Scientist: A tryptophan on a helix stands out in this site on a thioredoxin family protein from Paenibacillus. The target sequence is: MRERNQQELRRDIWEGCRLAVLVYTPMCGTCAVAKKMLEIVGHMLQEDIIVQSNINTIPDLVQEYRISSVPALLLFNGESSEPKVIYKMESVQNLLEQIRGVCR

The starting nanobody, numbered sequentially along its chain, is: QVQLQESGGGLVQAGGSLRLSCAASGNSDAIYNAGWYRQAPGKEREFVAAILSRGATIYADSVKGRFTISRDNAKNTVYLQMNSLKPEDTAVYYCASGLGKYWGQGTQVTVSS

The two are predicted to dock like this:
Amino acid sequence: MRERNQQELRRDIWEGCRLAVLVYTPMCGTCAVAKKMLEIVGHMLQEDIIVQSNINTIPDLVQEYRISSVPALLLFNGESSEPKVIYKMESVQNLLEQIRGVCR
Amino acid sequence: QVQLQESGGGLVQAGGSLRLSCAASGNSDAIYNAGWYRQAPGKEREFVAAILSRGATIYADSVKGRFTISRDNAKNTVYLQMNSLKPEDTAVYYCASGLGKYWGQGTQVTVSS
Repeated sequence: MRERNQQELRRDIWEGCRLAVLVYTPMCGTCAVAKKMLEIVGHMLQEDIIVQSNINTIPDLVQEYRISSVPALLLFNGESSEPKVIYKMESVQNLLEQIRGVCR
Repeated sequence: QVQLQESGGGLVQAGGSLRLSCAASGNSDAIYNAGWYRQAPGKEREFVAAILSRGATIYADSVKGRFTISRDNAKNTVYLQMNSLKPEDTAVYYCASGLGKYWGQGTQVTVSS
């Protein structure tokens, strides 16, 4: 899963890329579980659109999108700079459906 | 209909400076998230810089520290100040709105050695 910092994410968002961003912190157990689920989801997708970002590298995006906890999954459909934000990593199937429904 | 019009291109010696302008016509939100791409002959179009609606700026590594993007909302215009120009900066420079919605026609920048 590719790592993205704030400048890289801002460029991807500005360009209108379809993107799913896992926002995490190091040494976060629930973030590690979310990452494993999303790696499985990534193998089921045709495109490599799932990336991760350490919350400490994106302070302005955290404030702008009002990210309140980790793990958080930000879904950009390429038609808006505002993501859909998901905090509940319920299942591989649910995450796959959410990503396909927004990022198609 | 939104039109983006670039100006300020030209020929300049290496080490010199140019200021590009991108004016948006019409009553549009196109300039709120505006930026620049460039394309040299035989190369793919590459990102140069962008300025976001809240004023945050993004630069390609190859131009960081040399180029400055700015916006004048009252004039509906975005500027690219290009300093310490190199022959490698020679390209057609395109203004674009965010999400790739609108594009200008391009302005030629030529940097001689």

How do they meet?

Colleague: Target W14 is surrounded by the nanobody's framework residues Y37 and F47 and its CDR2 residues A50 and L52, with hydrogen bonds from N33 in CDR1 and L99 in CDR3. All structures and outcomes here are computed predictions, with no binding measurements behind them.

Scientist: Nanobody I58, in CDR2, rests against target R10 and R11. What does I to V at position 58 do?

Colleague: The modelled interaction is about unchanged, so the starting design stays. Valine reaches both arginines too, suggesting that the extra carbon is dispensable.

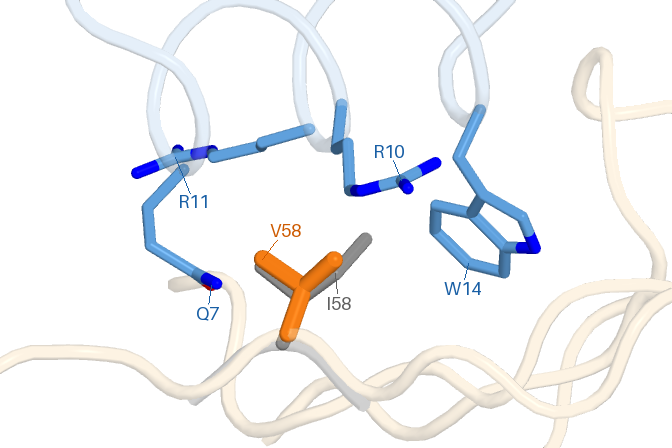
I to V at position 58, with the old side chain gray, the new one orange, and target Q7, R10, R11 and W14 blue. Throughout, dashed lines are the polar contacts of just the one model drawn; the text follows the consensus of the predictions, so the two can differ.

Scientist: Take N to E at position 33, A to V at position 34 and R to Y at position 54. In CDR1, N33 has a backbone hydrogen bond with target W14, which A34 grazes; CDR2's R54 brushes target E64.

Colleague: This variant underperforms in silico and has no reliable pose. No single mutation can be blamed.

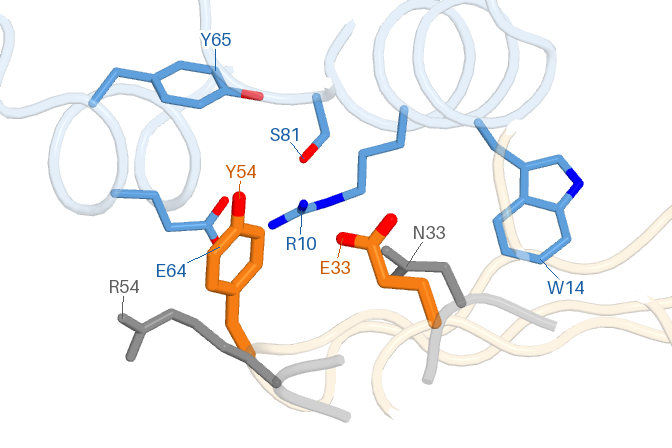
N to E at position 33 and R to Y at position 54, with target W14, E64 and S81.

Scientist: What about G to F at position 35, A to Y at position 50 and G to E at position 98, one in each CDR? A50 lies against target W14, and both glycines skim it.

Colleague: The modelled interaction gets much weaker, and the placement is uncertain. Larger side chains may collectively crowd the tryptophan out.

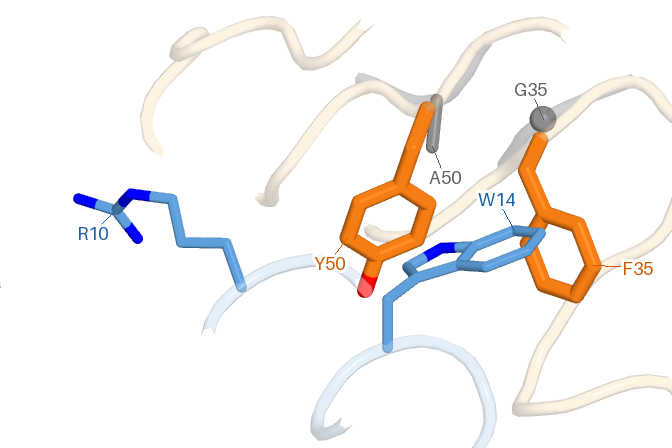
A to Y at position 50 and G to F at position 35, overlaid on the earlier pose beside target R10 and W14.

Scientist: Back at the isoleucine against target R10 and R11, how does I to W at position 58 fare?

Colleague: It falls far below the starting design in silico, with no dependable pose. A spot that accepts isoleucine or valine probably lacks room for an indole ring.

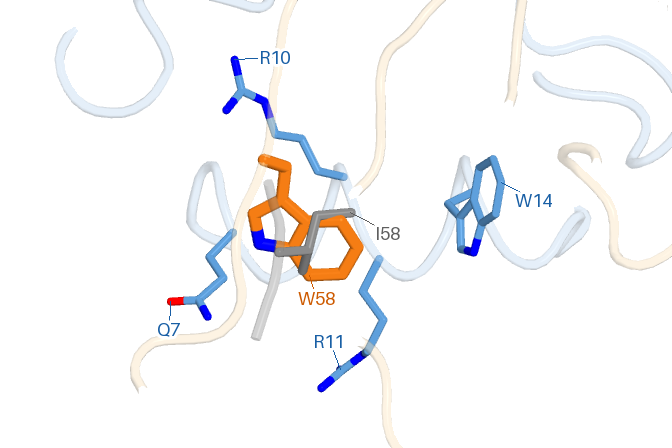
I to W at position 58, with target R10 and R11.

Scientist: Consider L to F at position 52, A to L at position 56 and A to V at position 96. L52 contacts target R10 and W14; CDR2's A56 grazes the former and CDR3's A96 the latter.

Colleague: Together they underperform badly in silico, leaving no trustworthy contacts to read. Each adds bulk, so crowding is plausible.

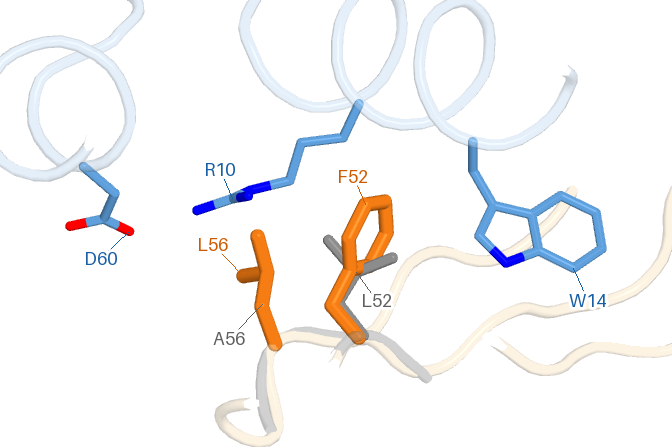
L to F at position 52 and A to L at position 56, overlaid on the earlier pose beside target R10, W14 and D60.

Scientist: And G to L at position 98 alone, where glycine just reaches target W14?

Colleague: The modelled interaction becomes far weaker, without a settled pose. CDR3 may need glycine's small size or backbone freedom.

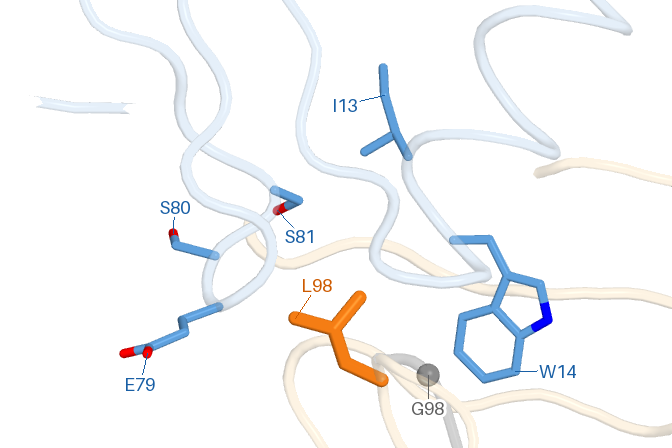
G to L at position 98, with target W14, E79 and S80.

Scientist: Next come A to G at position 56, I to V at position 58 and L to F at position 99. A56 skims target R10, and I58 meets target R10 and R11. L99 shares a backbone hydrogen bond with target W14 and leans on target E79 and S80.

Colleague: This variant outperforms the start in silico and becomes the best design so far. F99 lies against target W14, G16, E79 and S80, without the backbone bond, while G56 and V58 contact much the same residues as before. Nanobody N33 switches its hydrogen bond to target S81, Y37 switches from target E15 to W14, and L52 gains target I13. The interface may settle differently, but no mutation earns the credit alone.

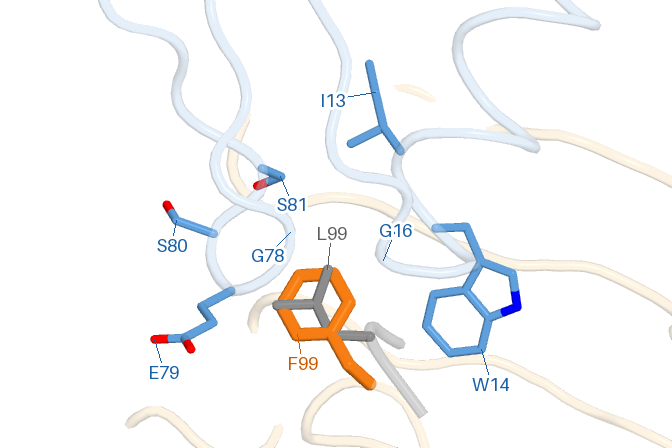
L to F at position 99, with target W14, G16, E79 and S80.

Scientist: From there, what about S to G at position 53, G to A at position 56 and F to L at position 99? CDR2's S53 hydrogen-bonds to target S81 and E82, G56 brushes target R10 and E64, and F99 has the contacts just described.

Colleague: The modelled interaction gets much weaker, with no reliable arrangement. Lost serine bonds, an added methyl or the missing ring could contribute.

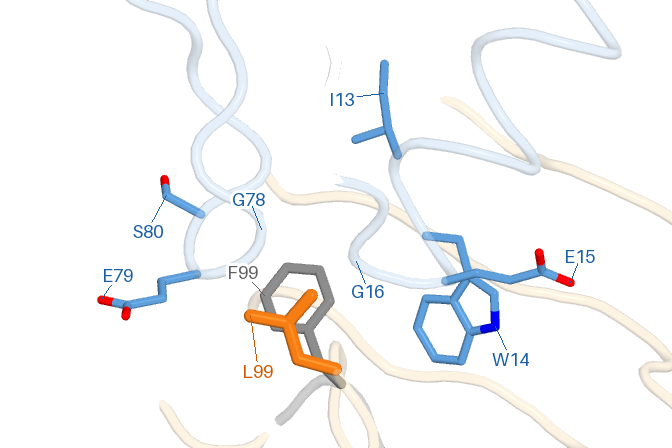
F to L at position 99, with target W14, G16, E79 and S80.

Scientist: Nanobody N33 hydrogen-bonds to target S81. What follows from N to D at position 33?

Colleague: It outperforms the best design so far by a wide margin in silico and is carried forward. D33 keeps that bond, and nanobody F99 now also reaches target S81. A charged carboxylate may accept the hydrogen bond more strongly than an amide, though the contacts change little for so large a gain.

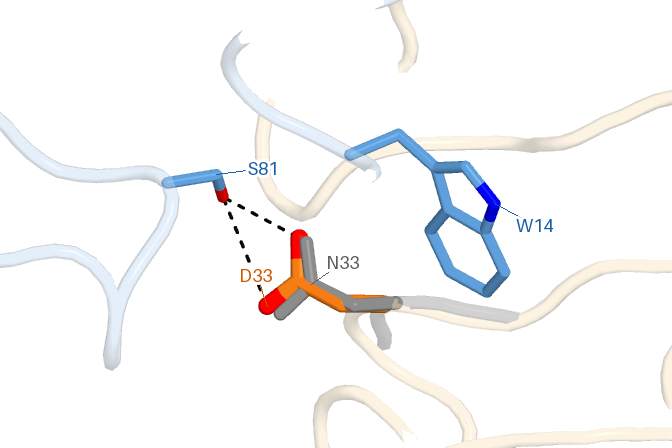
N to D at position 33, with target W14 and S81.

Scientist: Now G to E at position 56, T to Q at position 57 and F to M at position 99? G56 skims target R10 and E64, its neighbour T57 has a backbone hydrogen bond with that arginine, and F99 spans target W14, G16 and E79 through S81.

Colleague: The combination underperforms heavily in silico, and its pose is unresolved. Longer side chains might disturb CDR2, but methionine's effect cannot be separated.

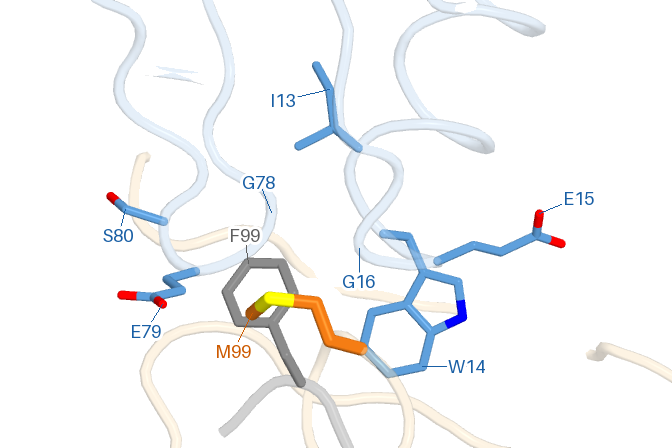
F to M at position 99, with target W14, G16, E79 and S80.

Scientist: What does D to R at position 33 do, given the aspartate's bond to target S81?

Colleague: It makes the modelled interaction far weaker. Arginine instead bonds to the backbone of target I13 and W14 and rests on that tryptophan, while nanobody L52 and S53 lose target S81. A long, positive side chain seems to disrupt the network around that serine.

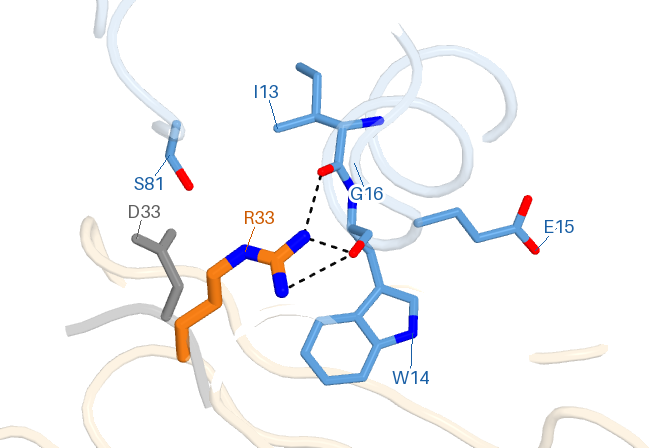
D to R at position 33, with target I13, W14 and S81.

Scientist: And F to R at position 99, replacing the ring against target W14, G16 and E79 through S81?

Colleague: That underperforms sharply in silico. Arginine bonds to the backbone of target E79 but loses target W14 and S81. The new polar bond apparently cannot replace hydrophobic packing.

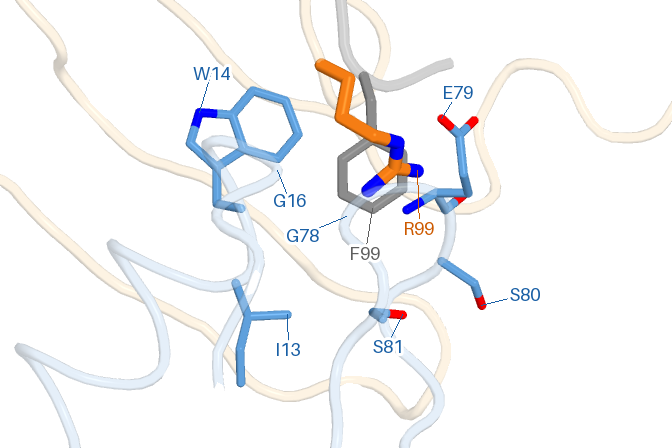
F to R at position 99, with target W14, G16, E79 and S80.

Scientist: Starting from those same phenylalanine contacts, what about F to S at position 99?

Colleague: The modelled interaction gets weaker. Serine makes no lasting target contact, probably because it is too short.

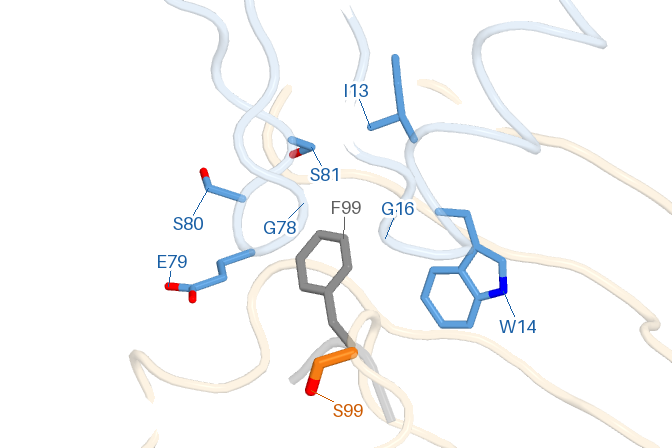
F to S at position 99, with target W14, G16, E79 and S80.

Scientist: How does S to G at position 53 fare alone, given the serine's bonds to target S81 and E82?

Colleague: It comes out about level in silico, so serine stays. Glycine keeps the backbone bond to target S81, and nanobody Y32 gains a hydrogen bond to target E82, perhaps compensating for the lost hydroxyl.

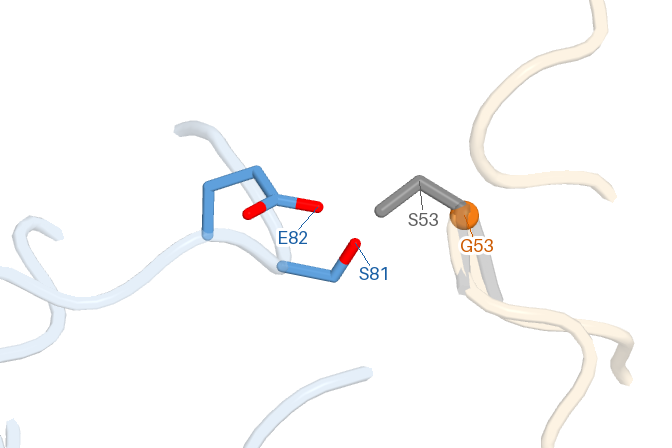
S to G at position 53, with target S81 and E82.

Scientist: Take G to Y at position 35, R to I at position 54 and F to Y at position 99. G35 grazes target W14, which F99 contacts along with the nearby loops. R54 now lies against target E64 and Y65 and forms a salt bridge with target E82, though near the target's positive R66.

Colleague: The modelled interaction is much weaker, with no credible pose. Crowding at position 35 and the lost salt bridge are both candidates, as is the new hydroxyl at position 99.

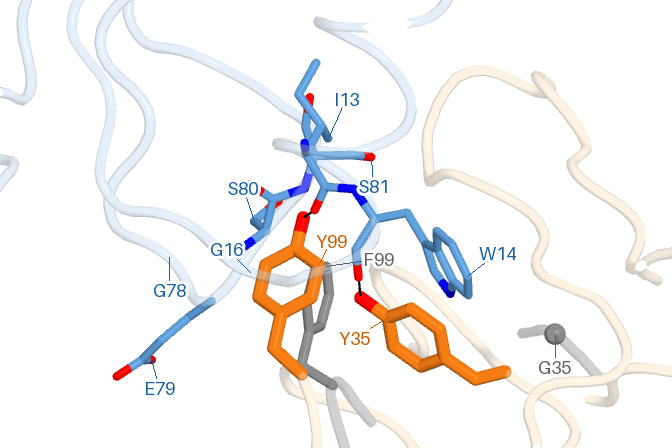
F to Y at position 99 and G to Y at position 35, with target W14, G16 and E79.

Scientist: What about F to L at position 99 by itself, where the ring meets target W14, G16 and E79 through S81?

Colleague: The two perform similarly in silico, and phenylalanine stays. Leucine keeps all those contacts except target S81, so hydrophobic bulk seems to matter more than aromaticity. With G53 also tolerated, suspicion for the earlier triple mutation falls on A56 or the combination, although that variant lacks D33.

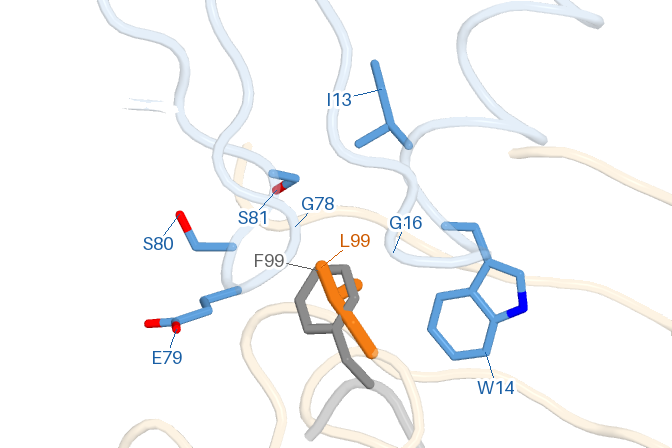
F to L at position 99, with target W14, G16, E79, S80 and S81.

Scientist: And G to R at position 35, where glycine lightly touches target W14?

Colleague: It underperforms severely in silico and cannot be placed reliably. Every variant with a large residue here fares similarly, suggesting that glycine leaves room for the tryptophan.

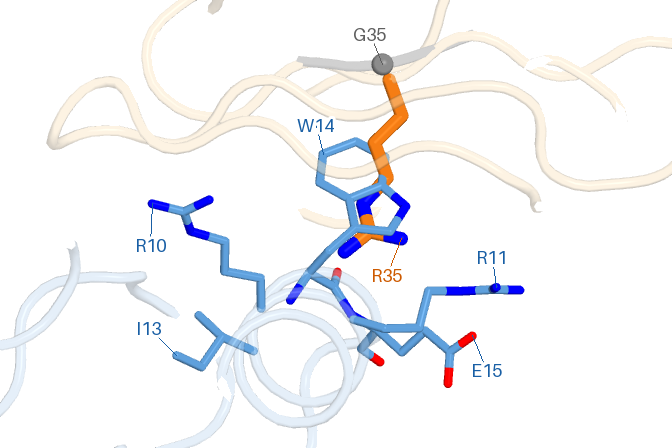
G to R at position 35, overlaid on the earlier pose beside target I13, W14 and E15.

Scientist: Which design is best overall?

Colleague: The one carrying D33, G56, V58 and F99, which far outperforms the start in silico and has a confidently predicted interface. Its sequence is: QVQLQESGGGLVQAGGSLRLSCAASGNSDAIYDAGWYRQAPGKEREFVAAILSRGGTVYADSVKGRFTISRDNAKNTVYLQMNSLKPEDTAVYYCASGFGKYWGQGTQVTVSS

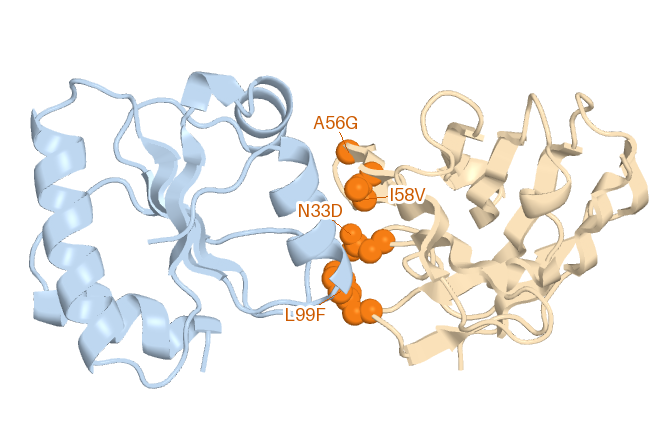
The final complex, with the target pale blue, the nanobody pale orange, and side chains that differ from the start as orange spheres.

Scientist: So what does this target want from a binder?

Colleague: The predictions favor a hydrophobic pocket for target W14, lined by nanobody Y37, F47, A50, L52 and phenylalanine or leucine at position 99. They favor aspartate at position 33 for target S81, the clearest gain from a single mutation, and valine or isoleucine at position 58 against target R10 and R11. The best design also has G56 and a salt bridge from R54 to target E82, though neither is tested alone. The changes to avoid are bulk at positions 35 and 98, tryptophan at 58, arginine at 33, and arginine or serine at 99.